Researcher: The target is a DUF1877 domain-containing protein from Streptomyces: MGMSVTKWRLTEDEFIRGIDFLESRFEEAQGEEDWGEETNFSNFCEIGELWDLVSVAISGVPIPAQGVGSLVVLGGDMLGEVGEPGELITVLTRQEVAEAAHFLRDLSIDSIVSTCEQLSTLPDFVISEVRQKLEDLQYFYALAAQEGHLMVTRVYGP

The starting design is a 90-residue minibinder: DLIKILKIIIEILEILLEKVKEKKKDSEEKAEIIRKIFLMMYIAETIISLIENEDDDDNDSDSKQIKILLKILIILLKKYFKRIIRYFRQ

In silico complex, binder last:
Amino acid sequence: MGMSVTKWRLTEDEFIRGIDFLESRFEEAQGEEDWGEETNFSNFCEIGELWDLVSVAISGVPIPAQGVGSLVVLGGDMLGEVGEPGELITVLTRQEVAEAAHFLRDLSIDSIVSTCEQLSTLPDFVISEVRQKLEDLQYFYALAAQEGHLMVTRVYGP
Amino acid sequence: DLIKILKIIIEILEILLEKVKEKKKDSEEKAEIIRKIFLMMYIAETIISLIENEDDDDNDSDSKQIKILLKILIILLKKYFKRIIRYFRQ
């Protein structure tokens, strides 16, 4: 399959423990998902493999170069260096989370989905999945902002 | 020079795109490969644009975004290069 995007909301204390801790938490959460059990980890939000379509729905491009839209799907400060092995992990500060949550709150998901239905050749099940991910992101960022959390994003493959 | 490398990558991706489009049977796999080639080309073009249009106003923000875009491009190339080659051999 393709690359998948997952979001994790963290306290500052959790984040200070470093990249190895964060990768361990992501692997733990991924293992539970692979078992097919429904796990309601309130600190975990899976955007999945359609992350670029979700970004296009929000911002018109797969990865915005600038602006608040760049904070929602992929953005922030990259942990590690480009040349290092491993997958991408990025971090949003509490302020960036609050800005992204505000931006998402003001989105009209119905309008976005209606536009996708009118202008794309995507199958209905894909459009439904994009709608679900937009709703999930809206809720998850609102919760993270309310709790004063940082947001970590991991891009990983199957 | 990074811009030169990215332009070569775009040229290679354009060639691969045309060869994938020439496959007669439409399939979900064909559509997915085409979409990922476009994504990689978009990312490479965006990096070039950010470098060529660097404004002093947002130098830190552009540098951060360039790093993210480069990392994603490298990951995409590594994961999809083998898949694209396998697709051609079918």

How does it sit?

Modeller: Its second helix lies against the target's Trp51 and the loop from Val61 to Ala65. Its third helix runs from that loop past the target's Asp77, Met78, Val82 and Leu88 to Met3. All structures and binding effects here are computed, not measured.

Researcher: The first round tries K36R and I43T. Binder Lys36 grazes target Asp52, and Ile43 rests on target Ile63.

Modeller: Predicted affinity holds level, so neither is kept. Arg36 forms a salt bridge with Asp52 and hydrogen-bonds to the target's Glu49 backbone, while Thr43 still meets Ile63. Binder Tyr42 loses its backbone bond to Ile63, perhaps offsetting the gains.

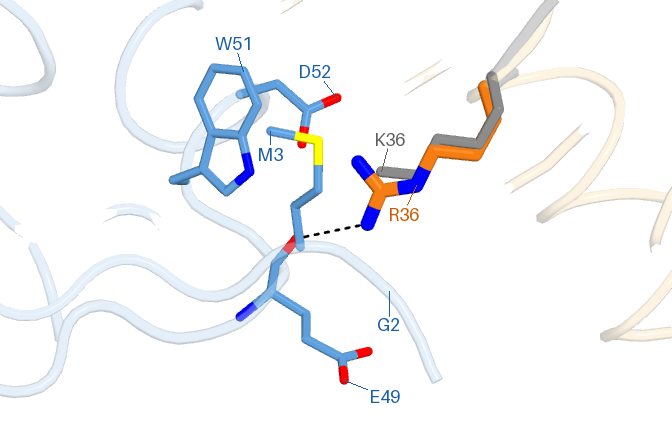
K36R near target Glu49 and Asp52, with the old side chain gray, the new one orange and target residues blue. Throughout, dashed lines are the polar contacts of just the one model drawn; only those that persist from model to model count as bonds in the text.

Researcher: What about R35Y, K36Y and Q65N? Arg35 has no steady partner, Lys36 skims target Asp52, and Gln65 touches target Ala65 and bonds to the Pro64 backbone.

Modeller: The design performs about the same in silico, and the baseline stands. Tyr35 hydrogen-bonds to Asp52, Tyr36 hardly reaches the target, and Asn65 bonds to the Ala65 backbone instead.

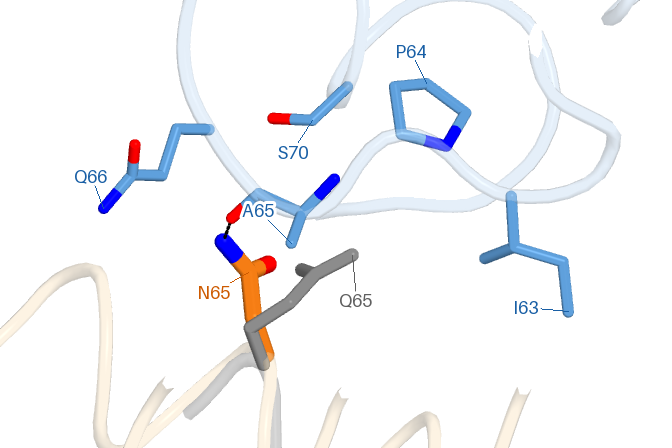
Q65N beside target Pro64 and Ala65.

Researcher: Next are K71I and K79I. Lys71 lies against target Met78, Val82 and Leu88 and bonds to the Glu84 and Gly86 backbone. Lys79 touches target Gly157.

Modeller: Predicted affinity falls, and both are dropped. Ile79 packs against the target's Gly2, Met3 and Pro158. Ile71 keeps Met78 and Leu88, but its side chain cannot donate hydrogen bonds, which may contribute to the loss.

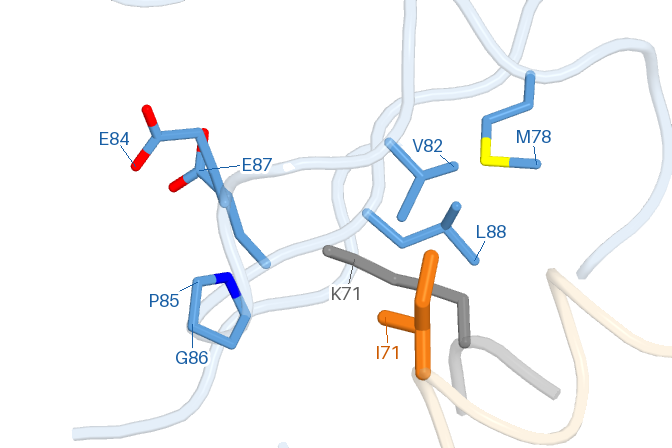
K71I among target Met78, Glu84, Gly86 and Leu88.

Researcher: And S61E with I75M? Ser61 makes no lasting contact, and Ile75 sits on target Met3.

Modeller: This pair outperforms in silico and becomes the baseline. Met75 keeps Met3 and adds target Val155, while binder Lys79 gains a bond to the target's Met1 backbone. Glu61 finds no partner, so methionine's longer, flexible chain is the likelier cause, though it isn't tested alone.

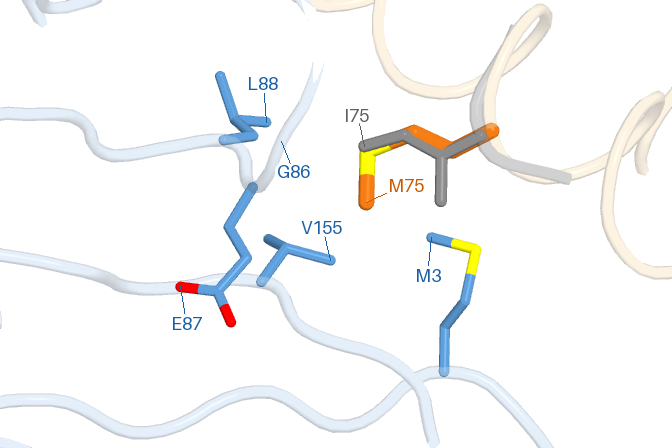
I75M with target Met3 and Val155.

Researcher: How do L50F and Y80R fare? Leu50 covers target Ala65, and Tyr80 brushes target Gly2.

Modeller: The design is less likely to bind, by the model, so neither stays. Phe50 still covers Ala65, and Arg80 bonds to the target's Met1 backbone. These contacts don't explain the decline.

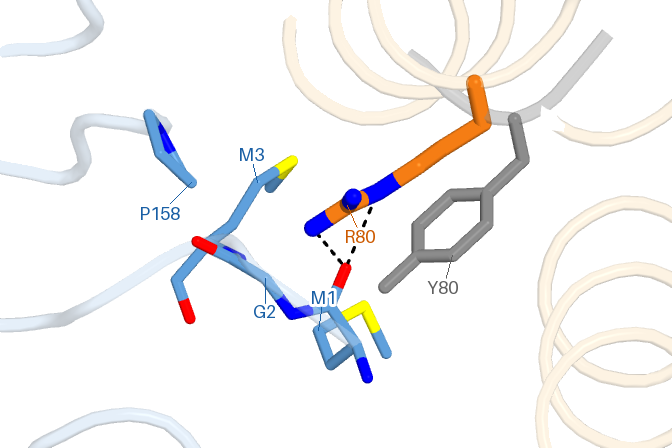
Y80R near target Met1 and Gly2.

Researcher: Take L50M and Q65Y. Both old residues touch target Ala65, and Gln65 also bonds to the Pro64 backbone.

Modeller: They are predicted to destabilize the complex and are discarded. Met50 retains Ala65. Tyr65 keeps the bond and spreads over target Ile63, Pro64 and Ser70, but binder Tyr42 loses its bond to Ile63. The ring may crowd the loop, or leucine may simply suit position 50 better.

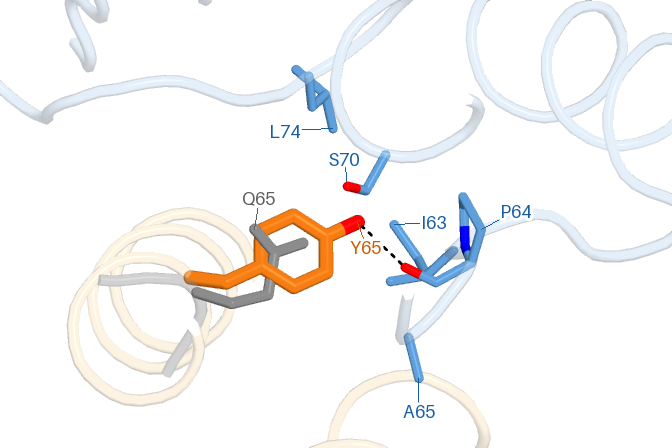
Q65Y against target Ile63, Pro64, Ala65 and Ser70.

Researcher: This round pairs K64R with K79Q. Lys64 forms a salt bridge with target Asp77. Lys79 bonds to the target's Met1 backbone and touches Gly2 and Pro158.

Modeller: Predicted affinity rises, making this the baseline. Gln79 preserves the lysine's contacts. Arg64 keeps Asp77, packs against target Gly76 and adds a salt bridge to Glu96. Its broad, charged tip plausibly suits this acidic patch, although the swaps aren't separated.

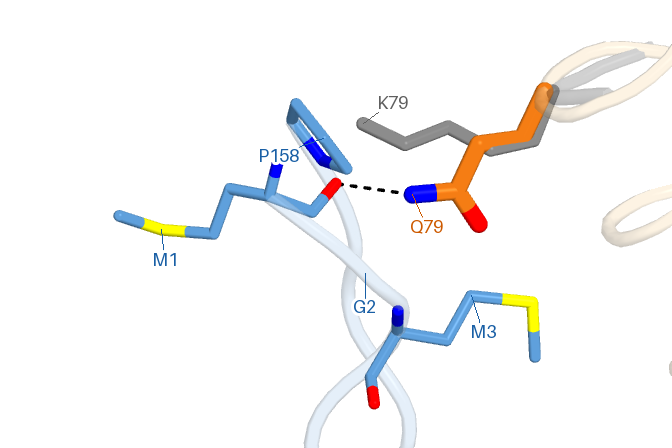
K79Q beside target Met1, Gly2 and Pro158.

Researcher: Now K36R, L39W and Q79F. Lys36 currently pairs with target Asp52, Leu39 touches target Trp51, Asp52 and Pro62, and Gln79 meets target Met1, Gly2 and Pro158.

Modeller: The trio underperforms in silico and is set aside. Arg36 keeps the salt bridge, but Trp39 loses Trp51, and Phe79 retains only Pro158. A poorer fit at 39 or the missing hydrogen bond at 79 could be responsible.

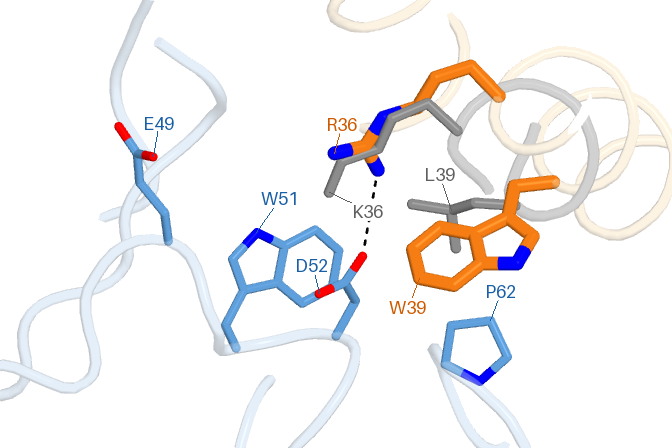
L39W and K36R near target Trp51, Asp52 and Pro62.

Researcher: What happens with K67R and M75A? Lys67 lies along target Met78 and Val82, and Met75 against target Met3 and Val155.

Modeller: Predicted affinity falls sharply, and the baseline is unchanged. The model cannot place the binder reliably, so new contacts can't be read. Alanine probably leaves a hydrophobic gap, but Arg67 may share the blame.

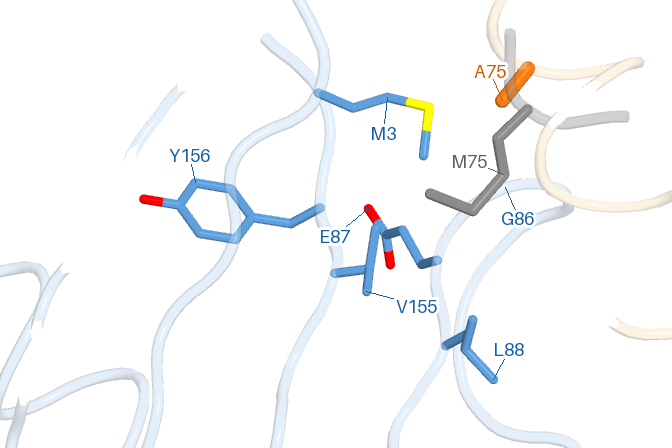
M75A with target Met3 and Val155.

Researcher: Consider R35Y, Q65N and L69G. Arg35 lacks a steady partner, Gln65 engages target Pro64 and Ala65, and Leu69 rests on target Ile63.

Modeller: This design is more likely to bind, by the model, and takes over as the baseline. Tyr35 packs against target Asp52 and hydrogen-bonds to it. Asn65 touches Pro64 and bonds to the Ala65 backbone, while Gly69 scarcely meets Ile63.

Glycine usually weakens a helix, but here it may make room for the target loop: binder Ile43 gains Pro62, Thr46 gains Ile63, and Tyr42 moves its backbone bond to Gly60. The other swaps appeared earlier without benefit, but alongside K36Y and on another baseline, so the credit stays shared.

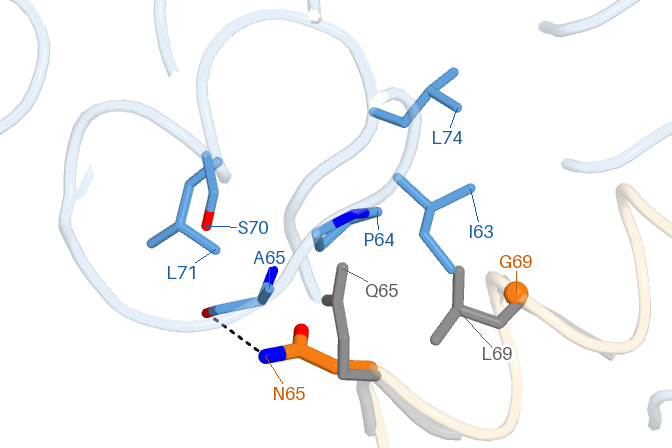
Q65N and L69G beside target Ile63, Pro64 and Ala65.

Researcher: And D56K with Y87F? Neither Asp56, in a binder loop, nor Tyr87 makes steady contact with the target.

Modeller: Predicted affinity is essentially unchanged, and neither is adopted. The new residues also stay clear, presumably why even a charge reversal matters little.

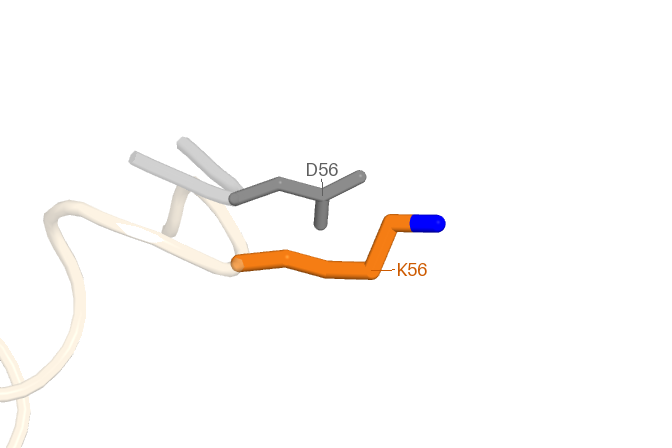
D56K, with no target residue close enough to draw.

Researcher: What of I51A and I74K? Ile51 has no regular target partner, and Ile74 just grazes target Val82.

Modeller: The design is about as likely to bind, by the model, so the baseline remains. Neither replacement engages the target, suggesting peripheral positions, though binder Met75 loses contact with target Val155.

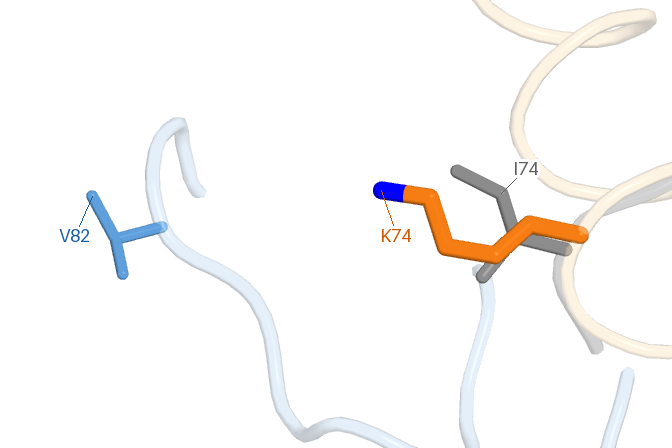
I74K near target Val82.

Researcher: Then come D62H, L70I and K71E. Asp62 brushes target Gln66, and Leu70 touches target Val82. Lys71 still meets target Met78, Val82, Leu88 and the Glu84 and Gly86 backbone.

Modeller: The result is a tie in silico, and nothing carries forward. His62 and Ile70 have no steady contacts, and Glu71 keeps only Met78. New packing of binder Ile68 on Met78 and Leu76 on target Trp51 may compensate. So Lys71's bonds look dispensable here, which cautions against blaming the earlier K71I decline on them alone.

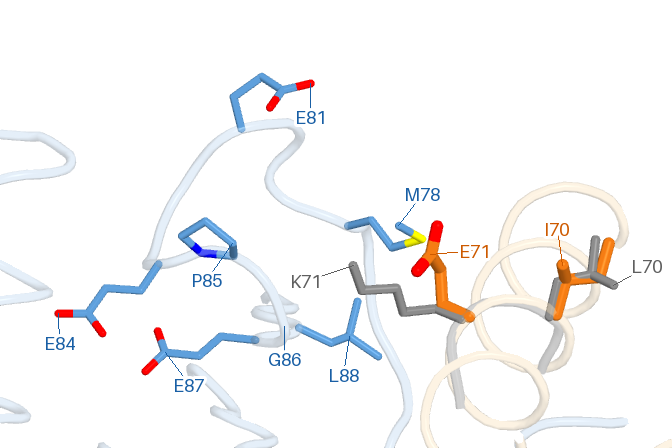
K71E and L70I near target Met78, Glu84, Gly86 and Leu88.

Researcher: How about R64L, K71S and I72F? Arg64 pairs with target Asp77 and Glu96, Lys71 has those same partners, Met78 through Leu88, and Ile72 nestles among target Met3, Trp51, Leu74, Leu88 and Val155.

Modeller: They underperform badly in silico and are rejected, with no trustworthy binding arrangement to inspect. Leucine cannot form salt bridges, serine has little reach, and phenylalanine may overfill the pocket. Any of these could contribute.

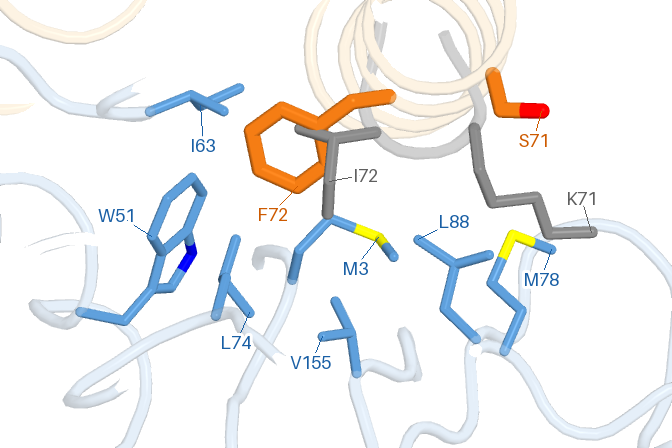
I72F and K71S among target Met3, Trp51, Leu74, Leu88 and Val155.

Researcher: And I43Q with I47F? Ile43 lies on target Pro62 and Ile63, while Ile47 only skims Ile63.

Modeller: These are predicted to destabilize the complex severely and are not kept. Gln43 adds a bond to the Ile63 backbone and Phe47 packs against Ile63, but the binder shifts. Its Tyr35 loses the bond to target Asp52, and Leu39 leaves Asp52 and Pro62. Extra bulk at the loop may force that move.

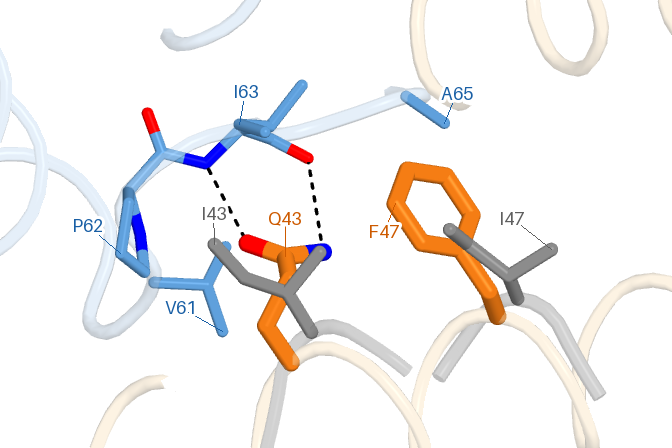
I43Q and I47F near target Pro62 and Ile63, with the old binder laid onto the new pose.

Researcher: Which design is best overall?

Modeller: The one carrying R35Y, S61E, K64R, Q65N, L69G, I75M and K79Q. It far outperforms the start in silico, with a confidently predicted interface: DLIKILKIIIEILEILLEKVKEKKKDSEEKAEIIYKIFLMMYIAETIISLIENEDDDDNDEDSRNIKIGLKILIMLLKQYFKRIIRYFRQ

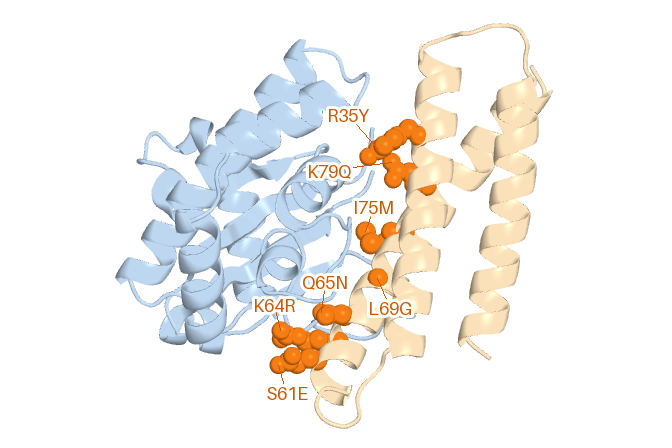
The final complex, with the target pale blue, the binder pale orange and changed side chains as orange spheres.

Researcher: So what does this target want from a binder?

Modeller: The predictions favor a hydrophobic center, with binder Ile72 and Met75 against the target's Met3 and Val155, and Ile68 and Leu76 alongside. On the target loop from Pro62 to Ala65, they favor aliphatic Leu39, Ile43 and Leu50, Tyr42's ring, and compact Asn65 and Gly69.

Around the edges, they favor Arg64 facing the target's Asp77 and Glu96, Tyr35 facing Asp52, and a hydrogen-bond donor such as Gln79 at the Met1 backbone. Binder Lys67 and Lys71 lie along target Met78 and Val82, though Lys71 can be replaced in some company.

Designs fare worse in the model with larger rings at binder positions 39, 47, 50, 65 or 72, alanine at 75, or hydrophobic residues at 64 or 79. Each of those came with other swaps, so these cautions are inferences.